User: How can a nanobody cover a patch of aromatic and aliphatic side chains while also satisfying the backbone groups and lysines among them? That is the problem posed by this site on a Burkholderia protein, the antitoxin Xre/MbcA/ParS-like toxin-binding domain-containing protein.

Target: MIELEQYYGGDESWEKFSSLFSKYIDLPEVKELAADLNGHIDLAYTIYWVAGPKSAKKWIDSNVPALDGIRPVDCVNDPELVKRLRECLMRMPS

Starting nanobody: QVQLQESGGGLVQPGGSLRLSCAASGFTVEDSNMSWVRQAPGEGREWVSGIIEGTGSTDYADSVKGRFTIARDNVKNTLYLLMDSLKSDDTAVYYCAKNFLYEDGDSMELGYSWGQGTQVTVSS

Modelled complex:
């Protein structure tokens, strides 16, 4: 079975995508998100933009169907789930 | 029903300008994170520019910074991309995109809505 992690566009794609939002790194809201995400600052500022400033904190604590019902906060200690979370954020489908 | 309808594409010479429009219905542009994304023939999609909900802070890919301007008109509920100093490698289909979140019980889904795209061709 091909893992969903193989659909992942690679670390270079993530770095290019997430760097677009790095200017938000010093916002208190983003630092708070990073703390909730086990120090993953790149996930924090990317989620801040992608999920939106008002909804990001709630989304990281919510069951996410695109992540098979896993919460983003529960992804951050498993490298393969981090890849899936990154791919979820990079996708721009209908 | 959310709809996004891009327009304003066309054929221009290098150094030319175009303004793309994305007419939105079913939601308020000001209340959404909005993006322009492009796809050149045979390539993956490339994020070009975005505008954050509420404050309207804008972000640009390095490849277009200084040449492209994203803007929104909250009265017309429309997103724009002003494209200046166009180059051949700007040739692509340009899509308007909207993020959204919705709750369903204990779940919160992140999604994206796309328009049909508008073709930009930069050719001598």
């Amino acid at each position: 079975m091909i893992e969903l992690e193989q659909y992942y566009g690679g670390d270079e794609s993530w770095e290019k995508f997430s760097s677009l939002f790095s200017k938000y790194i010093d916002l208190p809201e983003v630092k708070e998100l990073a703390a909730d995400l086990n120090g993953h600052i790149d996930l924090a500022y990317t989620i801040y933009w992608v999920a939106g400033p008002k909804s990001a904190k709630k989304w990281i604590d919510s069951n996410v169907p695109a992540l098979d019902g896993i919460r983003p906060v529960d992804c951050v200690n498993d490298p393969e789930l981090v890849k899936r979370l990154r791919e979820c954020l990079m996708r721009m489908p209908s | 029903q959310v709809q996004l309808q891009e327009s304003g594409g066309g054929l221009v010479q290098p150094g030319g300008s175009l303004r793309l429009s994305c007419a939105a219905s079913g939601f308020t542009v000001e209340d959404s994170n909005m993006s322009w994304v492009r796809q050149a023939p045979g390539e993956g999609r490339e994020w070009v520019s975005g505008i954050i909900e509420g404050t309207g802070s804008t972000d640009y890919a390095d490849s277009v910074k200084g040449r492209f301007t994203i803007a929104r008109d909250n009265v017309k509920n429309t997103l724009y991309l002003l494209m200046d100093s166009l180059k051949s490698d700007d040739t692509a289909v340009y899509y308007c995109a909207k993020n959204f979140l919705y709750e369903d019980g204990d779940s919160m889904e992140l999604g994206y809505s796309w328009g049909q795209g508008t073709q930009v061709t930069v050719s001598s």

Reply: It needs both nonpolar packing and well-placed polar partners. Every structure and outcome here is computed, not measured. Numbering is sequential along each chain, without an antibody scheme. Mutated residues are always the binder's, and the residues they touch are the target's.

User: In CDR3, Leu110 rests against target Val50 and Trp59, and Tyr112 against Met92 and Pro93. What about aspartate in place of Leu110 and leucine in place of Tyr112?

Reply: This variant is predicted to destabilize the complex greatly, so the start remains the running best. No reliable binding geometry emerges. Burying a charge is plausibly costly, though losing the ring may also matter.

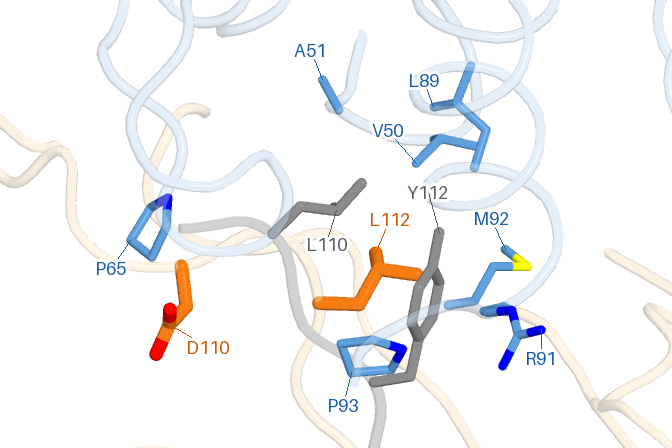
Aspartate in place of Leu110 and leucine in place of Tyr112 near target Val50, Met92 and Pro93, with old side chains gray, new ones orange and target residues blue. Dashes in these pictures mark polar contacts in a single prediction; the description keeps to bonds found in a majority of the models.

User: Leu101 touches target Ala51, Ser55 and Trp59. What about valine in place of Leu101, with isoleucine in place of Leu110, the contact for Val50 and Trp59?

Reply: The pair is predicted to be advantageous and becomes the running best. Val101 only grazes Ser55, Ile110 meets Ala51, Trp59 and Met92, and binder Met108 gains Ser55 and Ser62. Branching nearer the backbone may fit this nonpolar surface better.

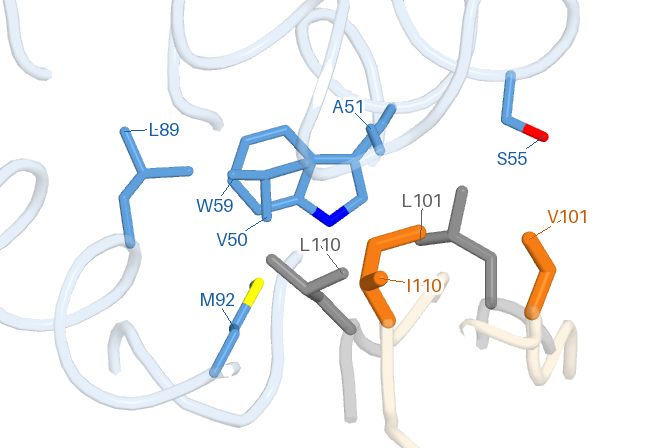
Valine in place of Leu101 and isoleucine in place of Leu110, near target Ala51, Trp59 and Met92.

User: Asn99 now skims target Val50, Ala51 and Gly52, while binder Thr55 and Phe100 lack lasting contacts. What about serine in place of Thr55, isoleucine in place of Asn99 and valine in place of Phe100?

Reply: Together they are predicted to stabilize the complex, and all carry forward. Ile99 lies against Ala51 and the backbone of binder Asp31 hydrogen-bonds to Lys54, although some packing on target Trp49 and Pro65 disappears. No single mutation can take the credit.

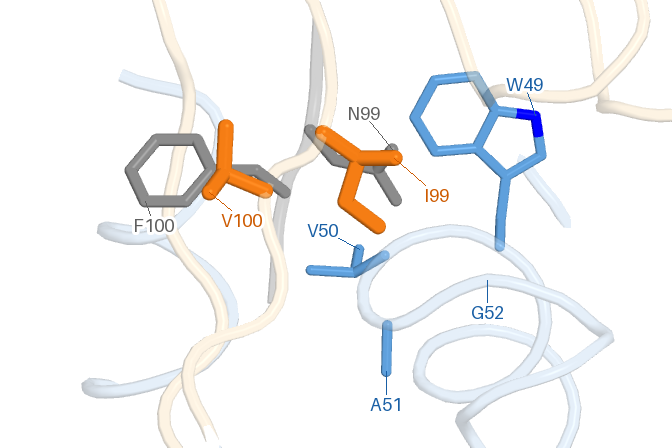
Isoleucine in place of Asn99 and valine in place of Phe100, near target Val50 and Ala51.

User: Asn33 hydrogen-bonds to the backbone of target Trp49. Glu53 touches Pro53 and Lys54, bonding to the latter's backbone. What about isoleucine in place of Asn33 and glycine in place of Glu53?

Reply: That is predicted to be very damaging. Ile33 touches Gly52, Gly53 has no steady partner, and those hydrogen bonds vanish. Leaving target backbone unpaired is a likely cost.

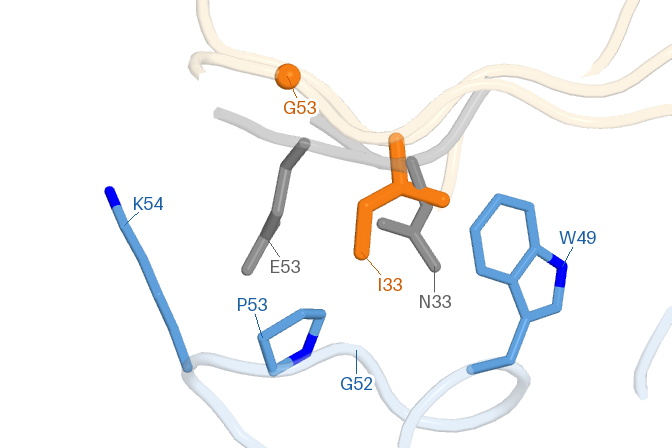
Isoleucine in place of Asn33 and glycine in place of Glu53, near target Trp49, Gly52 and Lys54.

User: Ile52 in CDR2 nestles among target Tyr24, Tyr48, Trp49 and Pro53, and Ile99 touches Ala51. What about phenylalanine in place of Ile52 and valine in place of Ile99?

Reply: They are predicted to destabilize the complex severely. Phe52 loses Tyr24, Val99 hardly reaches the target, and hydrogen bonds to target Lys54 disappear. The ring may be too bulky, or valine too short.

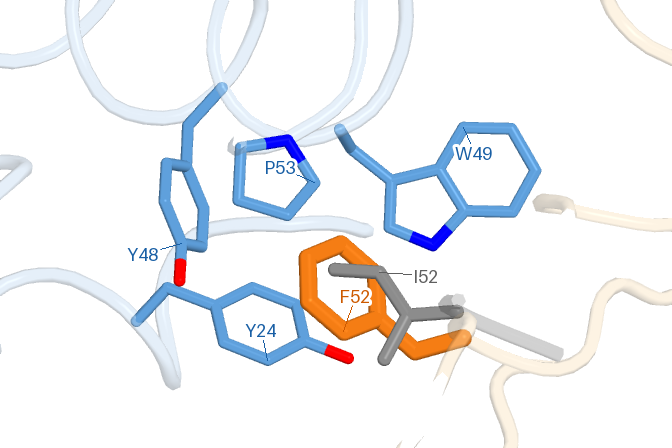
Phenylalanine in place of Ile52, near target Tyr24, Tyr48 and Trp49.

User: Ser57 hydrogen-bonds to target Lys23 and Tyr24. Met108 lies along Ser55, Lys58 and Trp59 and pairs backbones with Asn63. What about leucine in place of Ser57 and phenylalanine in place of Met108?

Reply: This variant is predicted to be highly damaging. Phe108 keeps those contacts and adds Ser62, but Leu57 touches Tyr24 without hydrogen bonds, and binder Ile52 loses Tyr24. The missing hydroxyl probably contributes.

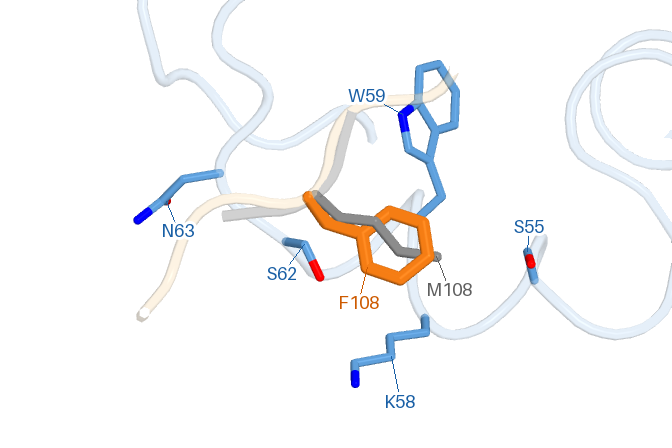
Phenylalanine in place of Met108, near target Lys58, Trp59 and Ser62.

User: Glu53 contacts target Pro53 and Lys54, while Glu109 touches Pro65 and bonds to the Ala66 backbone. What about tyrosine in place of Glu53 and valine in place of Glu109?

Reply: A large destabilization is predicted. The new residues keep only packing on Lys54 and Pro65, and binder Trp47 loses Phe21 and Trp49. That distant change suggests the binder sits differently.

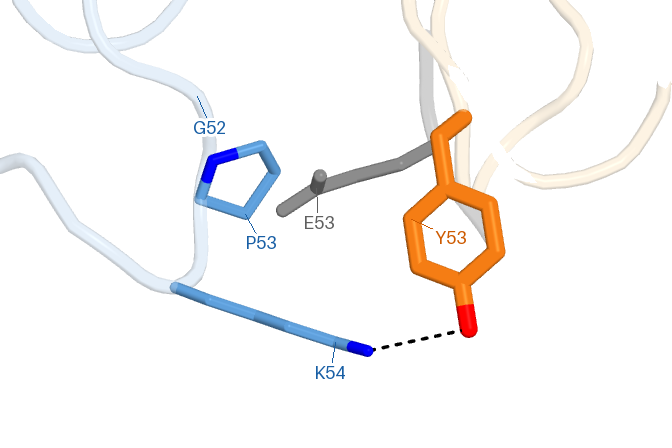
Tyrosine in place of Glu53, near target Pro53 and Lys54.

User: Asp106 pairs backbones with target Asn63, and Ser57 bonds to Lys23 and Tyr24. What about leucine in place of each?

Reply: That is predicted to be damaging. Leu106 preserves the pairing, but Leu57 again loses its hydrogen bonds, and binder Asp59 loses its bond to Trp49. Serine seems to support a local polar network.

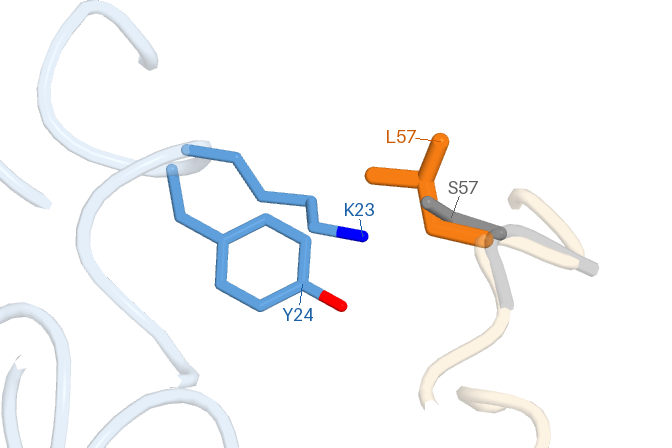
Leucine in place of Ser57, near target Lys23 and Tyr24.

User: Ser107 touches target Asn63, and Met108 covers Ser55, Lys58 and Trp59. What about glutamine in place of Ser107 and tyrosine in place of Met108?

Reply: The pair is predicted to destabilize the complex. Gln107 shifts to Pro65, while Tyr108 adds Ser62 and a hydrogen bond to Ser55. These contacts do not explain the decline.

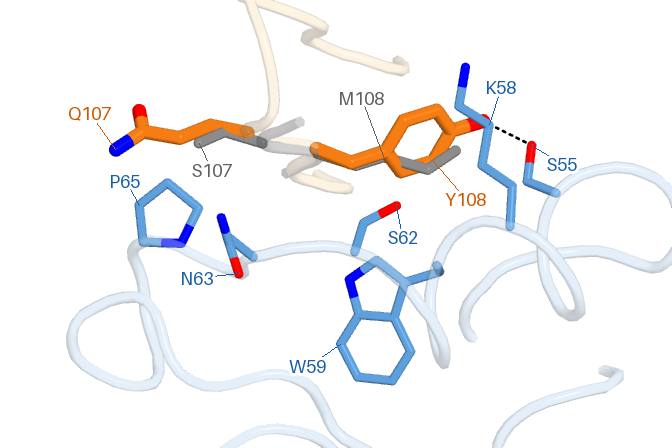
Glutamine in place of Ser107 and tyrosine in place of Met108, near target Ser55, Trp59 and Pro65.

User: Asn33 bonds to the backbone of target Trp49, a residue that binder Gly50 just brushes. What about leucine in place of Asn33 and glutamine in place of Gly50?

Reply: They are predicted to be severely damaging. Gln50 touches and hydrogen-bonds to Trp49, but Leu33 loses the backbone bond, and packing on target Phe21 and Tyr24 thins. Crowding may compound the loss of asparagine's amide.

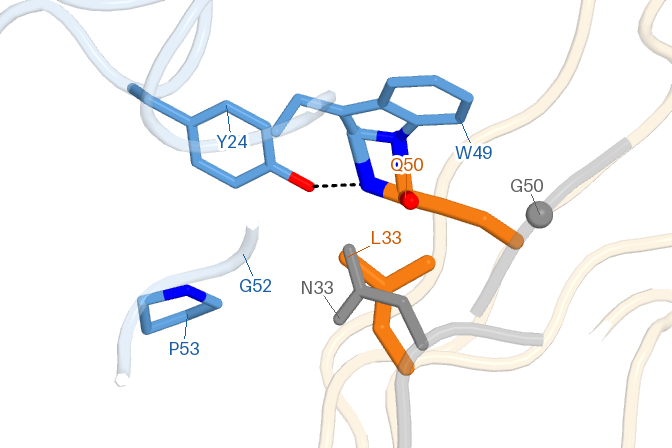
Leucine in place of Asn33 and glutamine in place of Gly50, near target Tyr24 and Trp49.

User: Ile52 sits among target Tyr24, Tyr48, Trp49 and Pro53, and Ser107 meets Asn63. What about arginine in place of Ile52 and alanine in place of Ser107?

Reply: This is predicted to destabilize the complex greatly. Arg52 retains only Tyr48, now with a hydrogen bond, and Ala107 scarcely reaches Asn63. A long, charged side chain probably fits this cluster poorly.

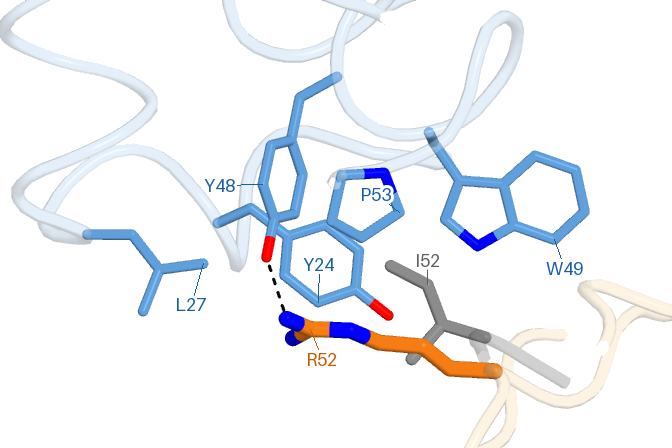
Arginine in place of Ile52, near target Tyr24, Tyr48 and Trp49.

User: Met108 covers target Ser55, Lys58 and Trp59, and Glu109 engages Pro65 and Ala66. What about leucine in place of both?

Reply: The variant is predicted to be damaging. Leu108 loses Ser55, and Leu109 makes no lasting contact. The loop may simply cover less of the target.

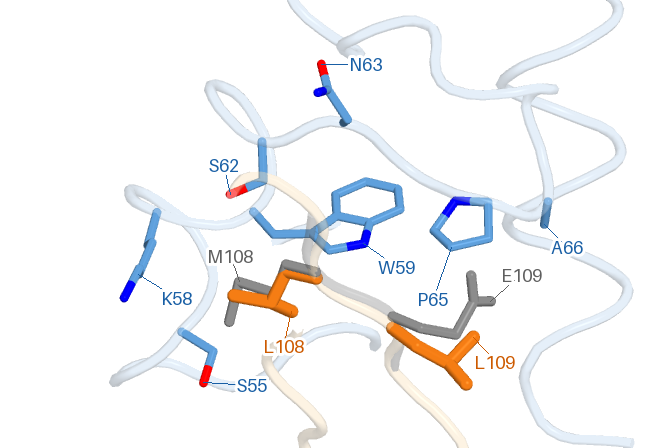
Leucine in place of both Met108 and Glu109, near target Ser55, Trp59 and Pro65.

User: Ile110 touches target Ala51, Trp59 and Met92. What about phenylalanine in place of Ile110, with valine in place of Glu109, the partner of Pro65 and Ala66?

Reply: Strong destabilization is predicted. Phe110 loses Met92, Val109 loses Ala66, and binder Tyr112 loses a hydrogen bond to the Val50 backbone. The larger ring may displace its neighbors.

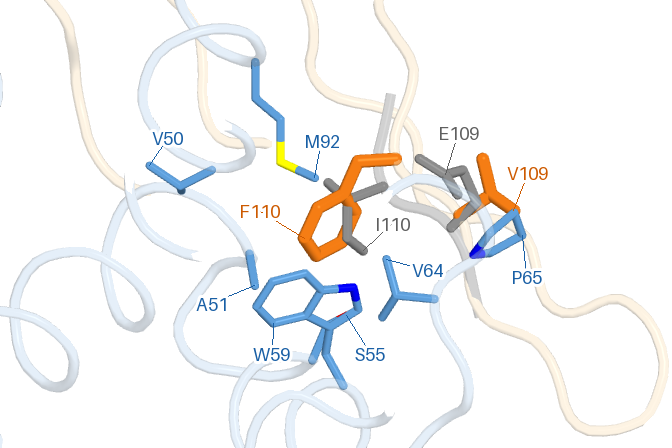
Valine in place of Glu109 and phenylalanine in place of Ile110, near target Trp59, Pro65 and Met92.

User: Met34 grazes target Trp49, and Asp106 pairs with the Asn63 backbone. What about tryptophan in place of Met34 and glutamate in place of Asp106?

Reply: That is predicted to be damaging. The contacts stay the same and offer no explanation. Position 34 usually faces a nanobody's core, where tryptophan could cause strain.

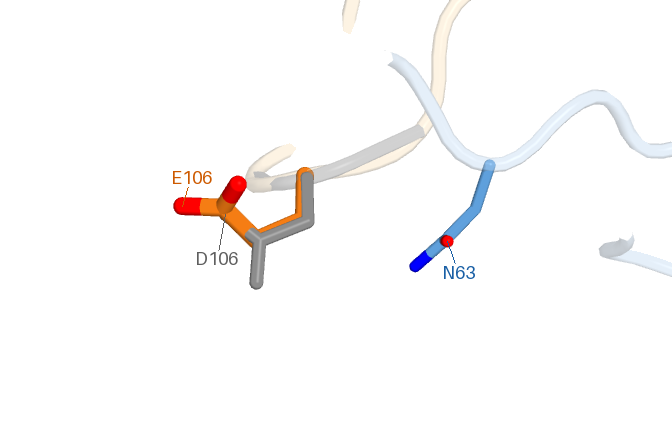
Glutamate in place of Asp106, near target Asn63.

User: Asn33 bonds to target Trp49, Met108 covers Ser55, Lys58 and Trp59, and Tyr112 engages Val50, Met92 and Pro93. What about tyrosine in place of Asn33, histidine in place of Met108 and threonine in place of Tyr112?

Reply: Together they are predicted to be very damaging. The binder has no dependable placement, so new contacts cannot be read. Several anchors may be weakened at once.

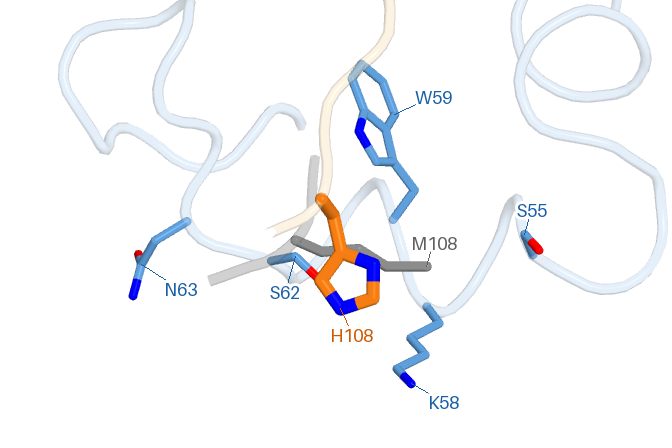
Histidine in place of Met108, near target Ser55, Lys58 and Trp59.

User: Binder Asp59 forms a salt bridge with target Lys23 and hydrogen bonds with Tyr24 and Trp49, while Ile99 touches Ala51. What about tryptophan in place of Asp59 and asparagine in place of Ile99?

Reply: This variant is predicted to stabilize the complex and becomes the running best. The binder's new Trp59 spreads over target Leu20, Phe21, Tyr24 and Trp49, partly taking over from binder Trp47. Restored Asn99 hydrogen-bonds to the backbones of Trp49 and Val50. Aromatic burial and backbone bonding together plausibly outweigh the lost salt bridge.

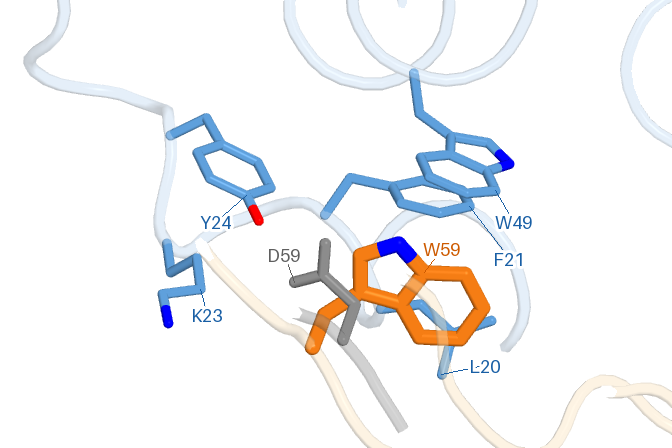
Tryptophan in place of Asp59, near target Leu20, Phe21, Tyr24 and Trp49.

User: Glu53 now rests on target Pro53 and Lys54, and Glu109 still engages Pro65 and Ala66. What about glycine in place of Glu53 and histidine in place of Glu109?

Reply: They are predicted to be tolerated, with little change, so the running best stands. Gly53 loses contact and His109 keeps only Pro65. Some CDR3 backbone bonds disappear, but binder Ile52 and Glu103 gain packing on Pro53 and Lys58, perhaps compensating. Neither glutamate seems essential here.

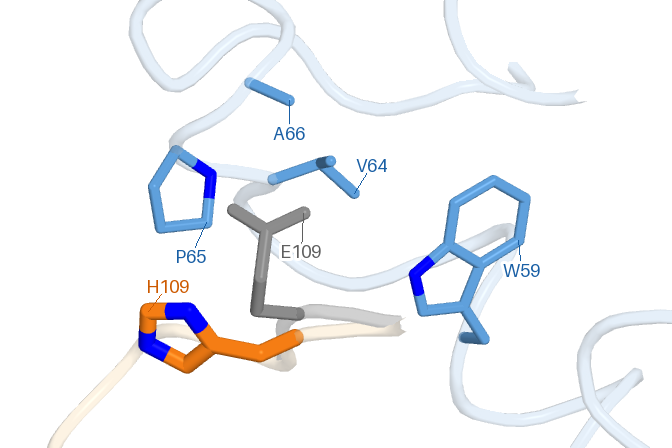
Histidine in place of Glu109, near target Pro65 and Ala66.

User: Asn33 touches and bonds to target Trp49. Tyr112 lies on Met92 and Pro93, pairing backbones with the proline. What about isoleucine in place of Asn33 and aspartate in place of Tyr112?

Reply: They are predicted to destabilize the complex severely, leaving no trustworthy arrangement. Likely costs are the lost amide and a charge facing nonpolar residues.

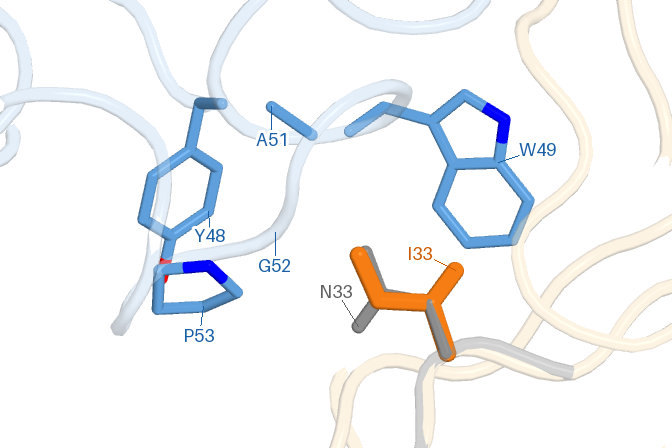
Isoleucine in place of Asn33, laid onto the earlier design's pose near target Trp49 and Gly52.

User: Which design is best overall?

Reply: It has serine in place of Thr55, tryptophan in place of Asp59, valine in place of both Phe100 and Leu101, and isoleucine in place of Leu110. It is predicted to form a far more stable complex than the start, with a confidently modelled interface.

Final sequence: QVQLQESGGGLVQPGGSLRLSCAASGFTVEDSNMSWVRQAPGEGREWVSGIIEGSGSTWYADSVKGRFTIARDNVKNTLYLLMDSLKSDDTAVYYCAKNVVYEDGDSMEIGYSWGQGTQVTVSS

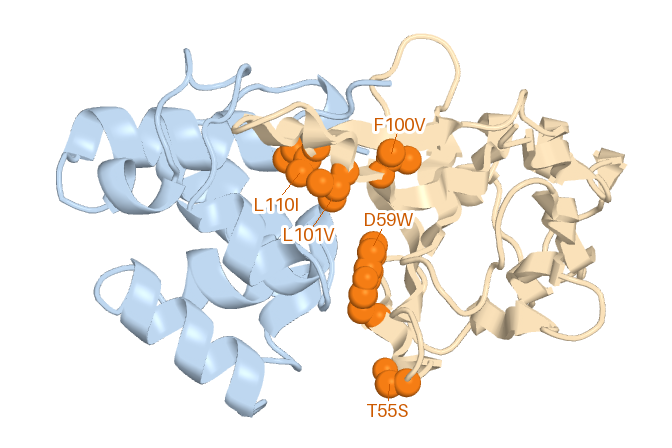
The whole final complex, with the target pale blue, the binder pale orange and side chains that differ from the start as orange spheres.

User: What does this target want from a binder?

Reply: Because mutations come in groups, individual preferences are inferences. Around target Tyr24 and Trp49, the predictions favor tryptophan at binder position 59, compact isoleucine at 52 and a small hydroxyl at 57. They favor asparagine at 33 for bonding to target backbone, and at 99 alongside binder Trp59.

Along CDR3, they favor branched aliphatic residues at 101 and 110 near target Ala51, flexible methionine at 108 against target Lys58 and Trp59, and tyrosine at 112 over target Met92 and Pro93. Binder positions 53 and 109 allow some changes, though variants with valine or leucine at 109 fare poorly.

The predictions disfavor hydrophobic replacements at 33 and 57, extra bulk at 52, rings at 108 and 110, and negative charge at 110 or 112.